The target is methylated-DNA--[protein]-cysteine S-methyltransferase from Actinomycetaceae.

Target sequence: MLTWTTTSSPLGELMLMATEKGIVRVAFEREGFGAVRERVARALGAGLVEDARPFAEAESQLDGYWSAGRRAFDLPLDWSLTSGFHGEVERLLPSIPYGETLTYSRLAALAGRPKAHRAAASACARNPLPIIVPCHRVTRRDGGLGGYLGGIDAKRFLLDLEKAATR

Starting nanobody (VHH), numbered sequentially along the chain: EVQLVESGGGLVQPGGSLRLSCAASGFTISDYIMAWYRQAPGKGRELVAGIFDNGILVYADSVKGRFTISRDNAKNTLYLQMNSLRPEDTAVYYCAAHDYRRSGSSAESHWGQGTLVTVSS

Folding the sequences together gives this model.
Amino acid sequence: MLTWTTTSSPLGELMLMATEKGIVRVAFEREGFGAVRERVARALGAGLVEDARPFAEAESQLDGYWSAGRRAFDLPLDWSLTSGFHGEVERLLPSIPYGETLTYSRLAALAGRPKAHRAAASACARNPLPIIVPCHRVTRRDGGLGGYLGGIDAKRFLLDLEKAATR
Amino acid sequence: EVQLVESGGGLVQPGGSLRLSCAASGFTISDYIMAWYRQAPGKGRELVAGIFDNGILVYADSVKGRFTISRDNAKNTLYLQMNSLRPEDTAVYYCAAHDYRRSGSSAESHWGQGTLVTVSS
């Protein structure tokens, strides 16, 4: 069973999806929610049910994050949509402290493959759980933001939110 | 020749503490990303904690508040203080040094042989 809901945010509408193990997908509106639902349902071999009730805690934590009252998420996550090196990199992202950033090269090194910065960047760009798993905290060595599923404006918003809260 | 030698592993009861050490030779640890990893039987290696050359500390969610990474640059030694140990912390713990600073040239990782930590009642 794959449940989903949409919720409002300062970044526009977000879609949340969950299995019985936890949240499996966070999507930005620009990704096309219908297409995302179909892709995840096919990947997991699961039926879709719209139901906001399983997401009450996640929505509460997101509200706390937008107000800068919450710096870390404590939510059950289902990592079923990632594997291999991408999954390894994505699991490291929560270890980056709120308000801090790493470069893609440093992230790749932390993942044990210091030469694999392009693959680390790809892992960040394909992160199925943005915001909750903080791929926005990874940037280019030259100060550029790199790619982001929600777009550059969303990434800048998240970084600015965290920087302002840690002043 | 680069060398990392872990020590301090052993058998400990749940709730106990251990301090792991990683003595480095052949390079200066403050120039590298230094990190601890662990591998339980039948599982993949996972990050436990890291300390970056700029001083940023990172921790796996499962060890936050219980483990503390530190380094002594004068002794060229990395430490992991492990408190409130649980049976699920049982693993071989590895020290690693990562050189990431040079684009495409001498980026590489160095690994120790590991030290076993067993948490059992």

All structures and binding effects described here are predicted by computation, and none has been measured.

The first mutant has phenylalanine in place of Asp99, a residue in the binder's CDR3 that only grazes the target's Pro114. Computed binding goes down sharply from the starting design, which serves as the baseline. The mutant cannot be placed on the target with confidence. Since the aspartate makes so little contact, the cause may lie within CDR3, where a large aromatic ring could alter the shape of the loop.

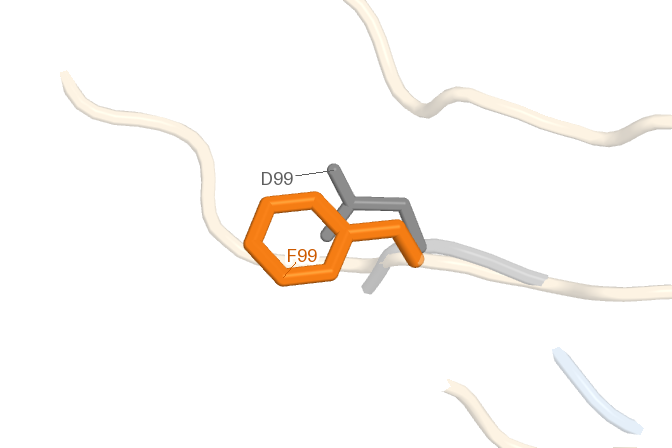
Phenylalanine (orange) in place of Asp99 (gray), overlaid on the baseline pose, with no target residue (blue in the close-ups) near enough to draw. The close-ups each come from a single predicted structure, whose polar contacts are dashed; the text follows the consensus of the predictions, so the two can differ.

In CDR2, alanine goes in place of Tyr59, which lightly touches the target's Ser95. The prediction is about level with the baseline. Alanine keeps the same faint contact, suggesting that the tyrosine ring adds little to the interface. The mutation is not kept.

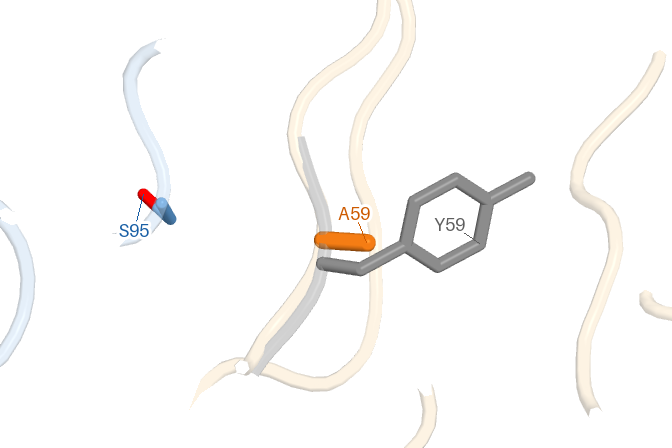
Alanine in place of Tyr59, beside the target's Ser95.

Lysine in place of Glu108 reverses the charge of a CDR3 residue that brushes the target's Pro114. This mutant comes out far behind in the prediction and has no reliable bound position. A positive charge may be unwelcome near the target's Lys115, or the glutamate may help to hold its own loop in shape.

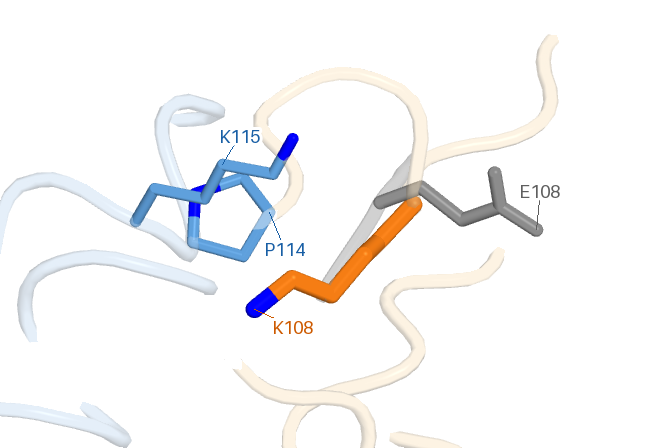
Lysine in place of Glu108, overlaid on the baseline pose, with the target's Pro114 and Lys115.

Valine in place of Glu108 puts a neutral, branched side chain at the same marginal contact with the target's Pro114. It is predicted to weaken binding greatly, and the placement of the binder is again uncertain. Valine brings no positive charge, so repulsion alone cannot explain both results. Loss of the glutamate itself is the likelier common cause.

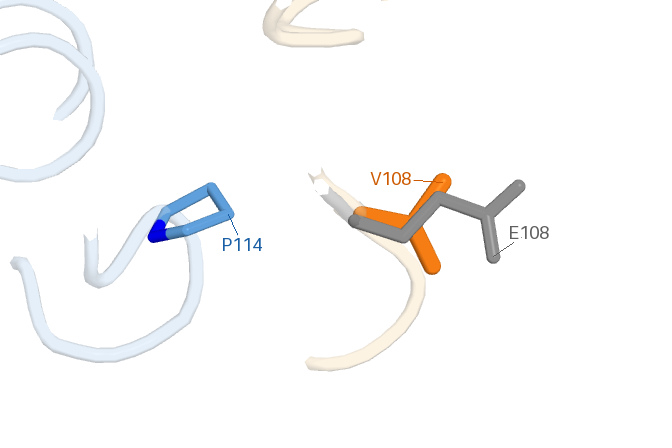
Valine in place of Glu108, next to the target's Pro114.

The next mutant carries aspartate in place of Ser109, a CDR3 residue in slight contact with the target's Gly112 and Pro114. It scores far below the baseline, with no dependable model of the complex. One possibility is that a larger, charged group fits poorly against this target loop, where it would have to shed some of its surrounding water.

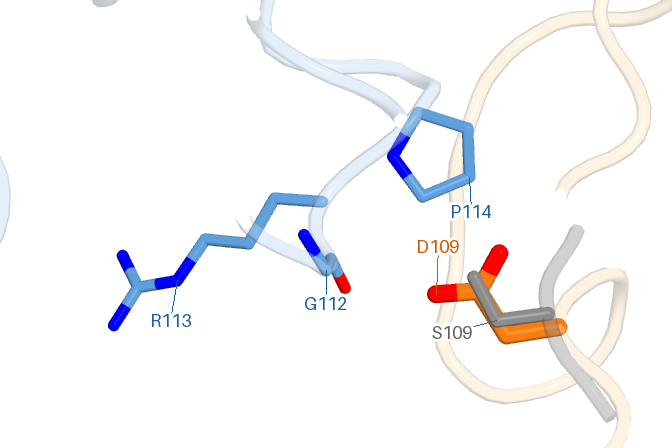
Aspartate in place of Ser109, overlaid on the baseline pose, with the target's Gly112, Arg113 and Pro114.

Threonine in place of Tyr59 returns to the CDR2 position that skims the target's Ser95. Computed binding is essentially unchanged, and so is the light contact. With tyrosine, alanine and threonine performing alike, side-chain size appears to matter little here. The baseline keeps its tyrosine.

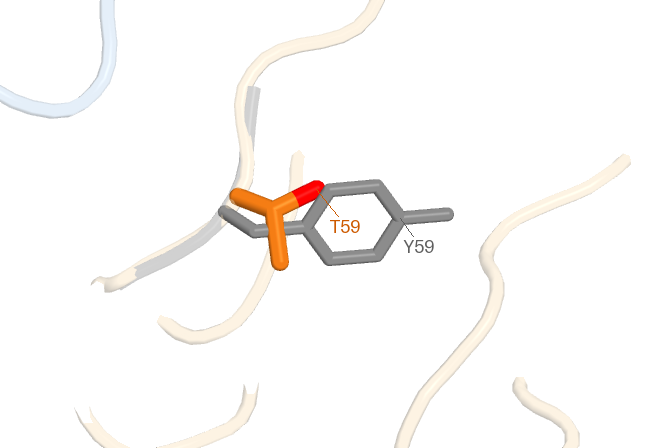
Threonine in place of Tyr59, with no target residue close enough to show.

Also in CDR2, asparagine goes in place of Leu57, which has only glancing contact with the target's Ser95 and Pro97. The mutation is expected to hurt. No convincing bound arrangement emerges, and the leucine's sparse contacts do not explain the loss. Its hydrophobic side chain may instead support CDR2 next to the binder's Val58, which rests against the target's Ser95 and Leu110.

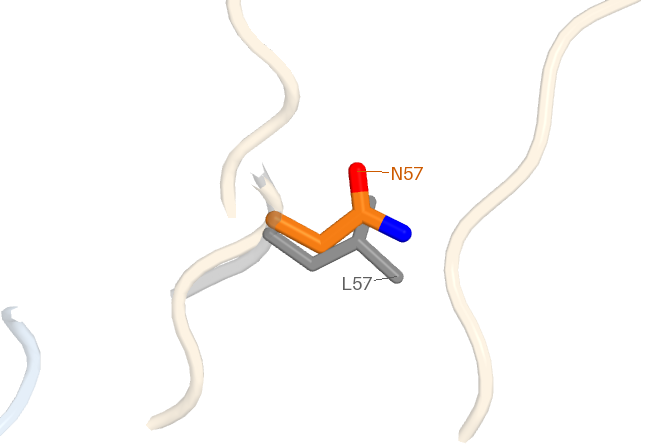
Asparagine in place of Leu57, with no target residue within drawing range.

Asparagine in place of Asp99 removes a charge but keeps roughly the same shape at the CDR3 position that grazes the target's Pro114. Predicted binding falls far below that of the baseline, still the starting design, and the mutation is set aside. The complex cannot be modelled confidently. In this version of CDR3, the negative charge may matter for the loop's conformation or its overall charge balance.

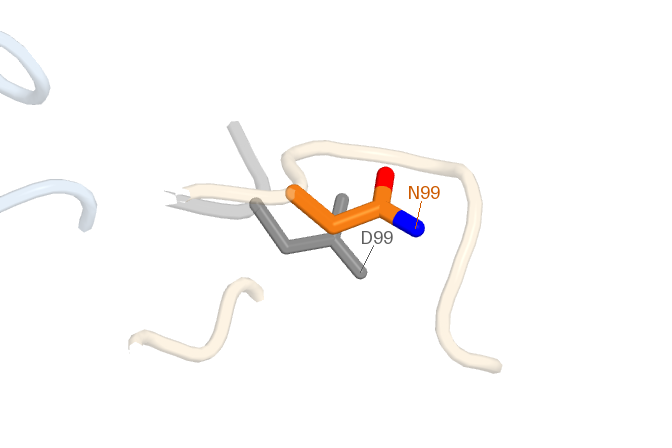
Asparagine in place of Asp99, with no target residue near enough to appear.

With threonine in place of Ser109, the binder keeps a hydroxyl and adds a methyl group where serine just reaches the target's Gly112 and Pro114. Computed binding drops steeply. The mutant has no well-defined position on the target. Such a response to a small, uncharged addition suggests that room is limited here, or that the loop tolerates branching poorly.

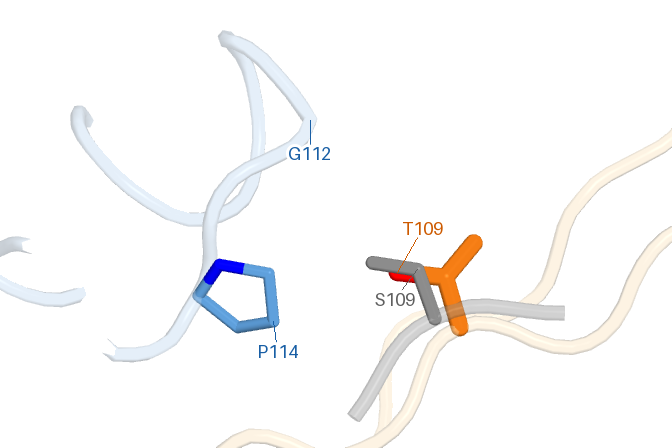
Threonine in place of Ser109, with the target's Gly112 and Pro114.

Glutamate in place of Asn54 adds a negative charge to CDR2, at a residue that makes only passing contact with the target's Arg106. The mutant scores about the same as the baseline and is not carried forward. Glutamate does form a salt bridge with Arg106. The cost of immobilizing a long, flexible side chain may cancel what the charge pair provides.

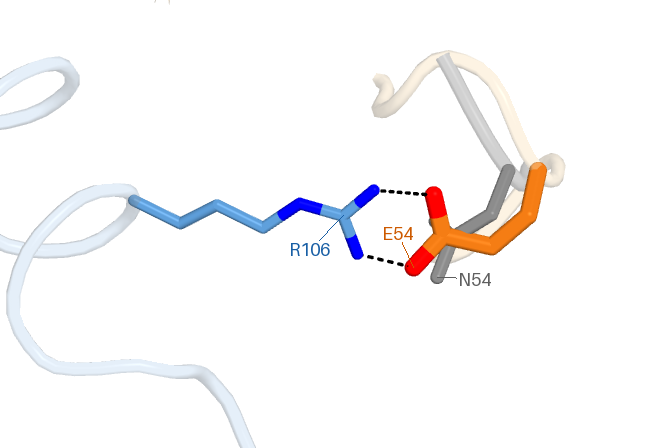
Glutamate in place of Asn54, beside the target's Arg106.

Isoleucine in place of Ser109 brings a hydrophobic side chain to the light contact with the target's Gly112 and Pro114. It is expected to hurt badly, and it yields no trustworthy bound structure. Charged, polar and hydrophobic replacements have now all fared poorly, which points to the small size of serine as the useful property.

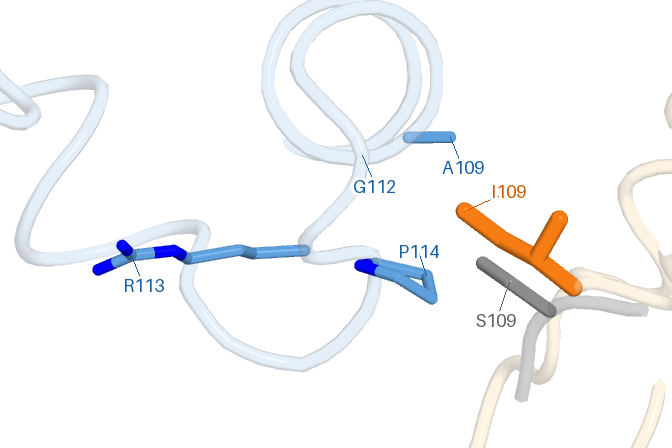
Isoleucine in place of Ser109, with the target's Ala109, Gly112, Arg113 and Pro114.

Another mutant has aspartate in place of Leu57, the CDR2 residue on the fringe of the target's Ser95 and Pro97. In the prediction it comes out far behind, with its docking left unresolved. As with asparagine, a polar group may remove hydrophobic support from CDR2. A full charge would be harder still to accommodate, which could account for the larger loss.

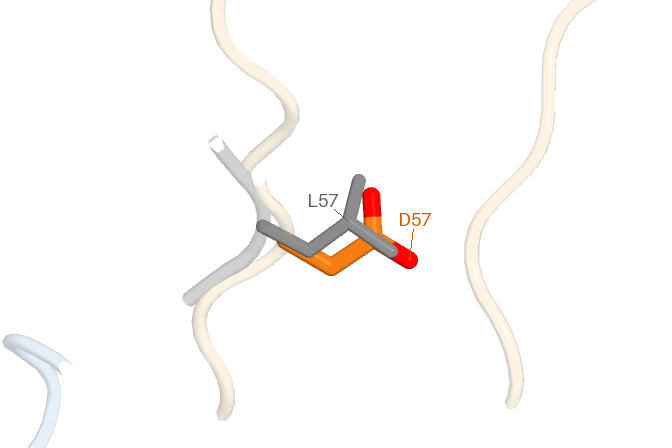
Aspartate in place of Leu57, with no target residue close enough to draw.

In CDR3, aspartate goes in place of Tyr100, which lies against the target's Arg106 and hydrogen-bonds to it. Computed binding goes up by a large margin, and this mutant becomes the baseline. Asp100 forms salt bridges with the target's Arg106 and Arg141, and its backbone makes a hydrogen bond to Arg141. A compact carboxylate probably complements this positively charged patch better than a bulky, neutral ring does.

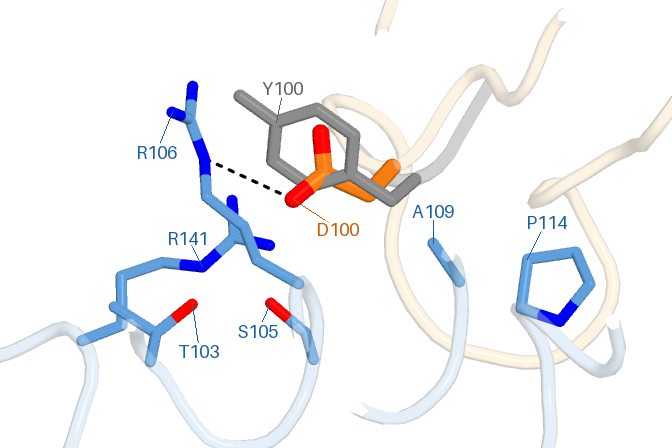
Aspartate in place of Tyr100, among the target's Thr103, Ser105, Arg106, Ala109, Pro114 and Arg141.

On the baseline carrying Asp100, the next mutant has asparagine in place of Asp99, which still only brushes the target's Pro114. The mutation is predicted to strengthen binding and joins the baseline. Asparagine makes the same slight contact, so the contacts do not explain the gain. This very mutation is strongly unfavorable beside Tyr100, so its effect depends on its neighbor. Perhaps the loop benefits from a negative charge in this stretch, while adjacent aspartates repel each other.

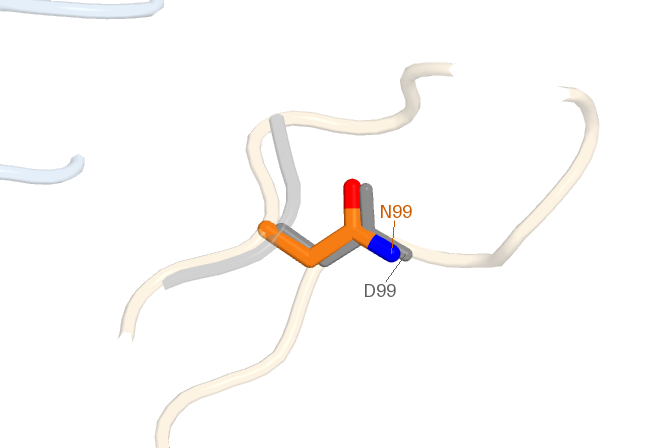
Asparagine in place of Asp99 in the Asp100 binder, with no target residue near enough to show.

Aspartate in place of Asn54 changes a CDR2 residue that has no persistent target contact in the current baseline. The mutant comes out ahead in the prediction and is carried forward. Asp54 forms a salt bridge with the target's Arg106. Elsewhere, the binder's Ile56 stops packing against the target's Glu100, and the backbone of Asp100 loses its hydrogen bond to the target's Arg141.

The new charge pair seems to outweigh those losses. Aspartate may do more than glutamate at position 54 because a shorter side chain is easier to hold still. The two are tested on different baselines, however, so length may not be the whole explanation.

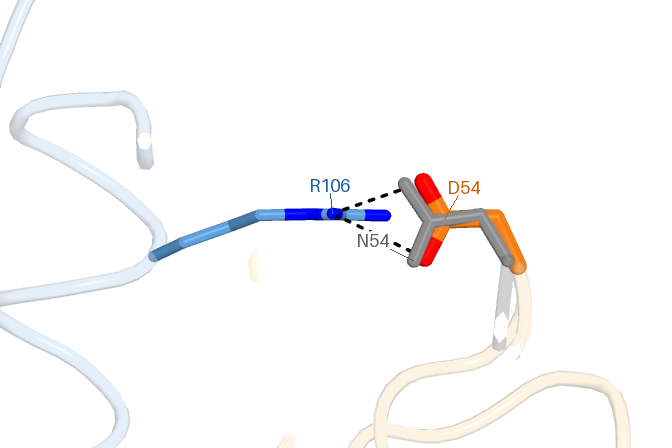
Aspartate in place of Asn54, beside the target's Arg106.

Glutamate in place of Asp100 lengthens the acidic side chain in CDR3. In the baseline, which now includes Asp54 and Asn99, this aspartate hydrogen-bonds to the target's Ser105 and sits against Ser105 and Arg106. Computed binding holds about steady, and aspartate stays. Glutamate keeps the hydrogen bond and makes a salt bridge with Arg106 instead of the earlier packing contacts. Either acid appears to suit this site.

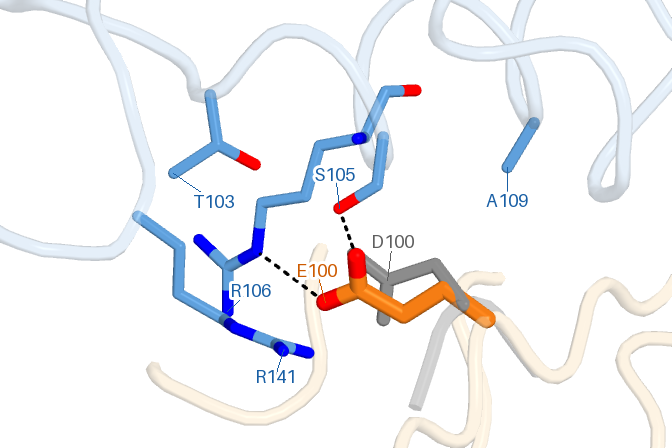
Glutamate in place of Asp100, with the target's Thr103, Ser105, Arg106, Ala109 and Arg141.

Further along CDR3, tyrosine goes in place of Ser103, which makes no lasting contact with the target. The mutant scores on a par with the baseline and is not adopted. Tyrosine finds no stable partner either, although the backbone of the binder's Asp100 regains its hydrogen bond to the target's Arg141. Position 103 probably faces solvent, where a large ring has little effect.

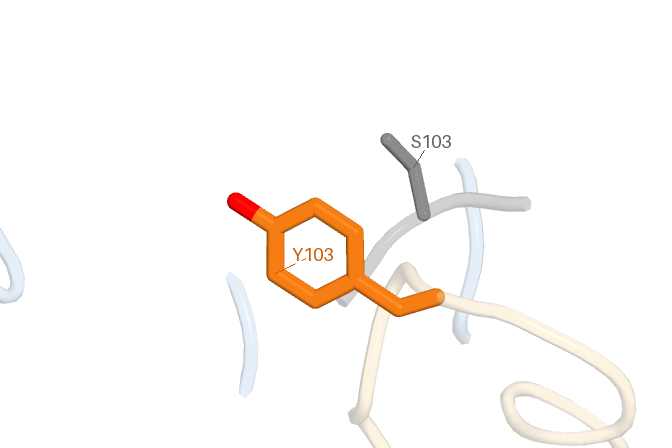
Tyrosine in place of Ser103, with the baseline binder overlaid on the mutant's pose and no target residue close enough to draw.

Methionine in place of Ser109 puts a long, flexible side chain where the binder's serine now rests against the target's Pro114. The mutation is predicted to weaken binding, so serine remains. Methionine packs against both Gly112 and Pro114 of the target, and other contacts shift. The binder's His98 loses its hydrogen bond to the backbone of the target's Ala109 and picks up contact with Pro114, while the binder's Tyr37 gains a hydrogen bond to that backbone. Asp100 gives up its hydrogen bond and packing with the target's Ser105 and forms a salt bridge with Arg106.

The added bulk appears to push the interface into a less favorable arrangement despite the new contacts, in keeping with the other larger residues at this position.

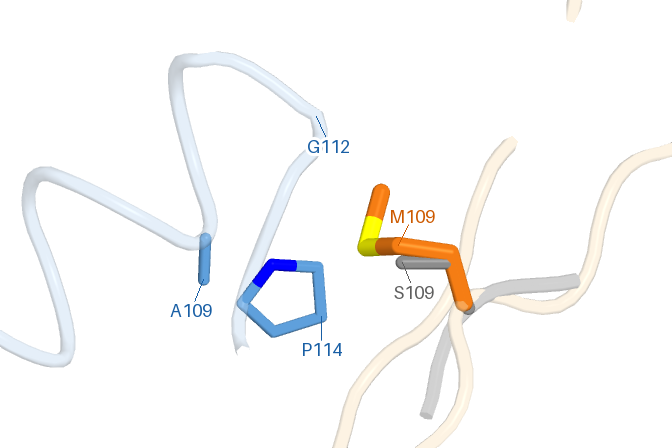
Methionine in place of Ser109, with the target's Ala109, Gly112 and Pro114.

The best design overall has aspartate in place of Asn54, asparagine in place of Asp99 and aspartate in place of Tyr100. Its computed binding is far above that of the starting design, and its interface is modelled with confidence.

Final sequence: EVQLVESGGGLVQPGGSLRLSCAASGFTISDYIMAWYRQAPGKGRELVAGIFDDGILVYADSVKGRFTISRDNAKNTLYLQMNSLRPEDTAVYYCAAHNDRRSGSSAESHWGQGTLVTVSS

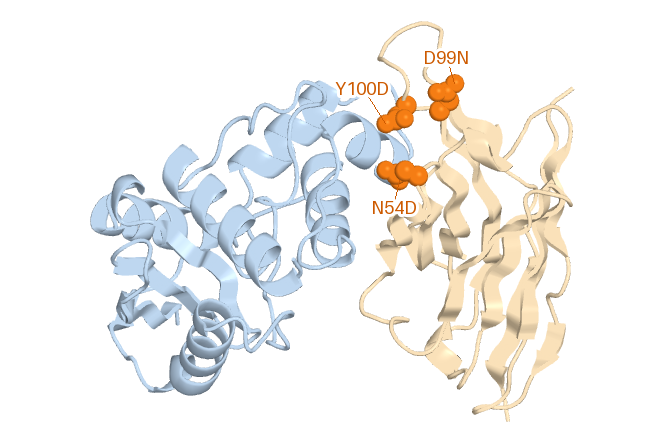
The whole final complex, with the target in pale blue, the binder in pale orange and the side chains that differ from the start as orange spheres.

Above all, the predictions favor acidic side chains around the target's Arg106. The binder's Asp53 and Asp54 form salt bridges with it, while Asp100 lies against it and hydrogen-bonds to the target's Ser105. Replacing the aromatic ring at position 100 with an acid gives the largest predicted gain, and glutamate serves there about as well as aspartate.

Hydrophobic packing and hydrogen bonds to the target's backbone carry the rest of the modelled interface, though the following binder positions are not varied. Ile33 and Phe52 lie against the target's Arg106, and Leu47, Phe52 and Val58 together cover its Leu92, Ser95, Leu102 and Leu110. Tyr37 and His98 hydrogen-bond to the backbone of the target's Leu110 and Ala109, respectively, and Ala107 meets its Pro114 and Lys115.

At the edge of the interface, the predictions favor keeping the binder's small Ser109, acidic Glu108 and hydrophobic Leu57, however little they touch the target. They count against larger residues at 109, lysine or valine at 108, asparagine or aspartate at 57, and phenylalanine at 99 in the starting loop. Asparagine at 99 is favored beside Asp100 but should be avoided beside Tyr100. Positions 59 and 103 accept the replacements tried with little predicted effect.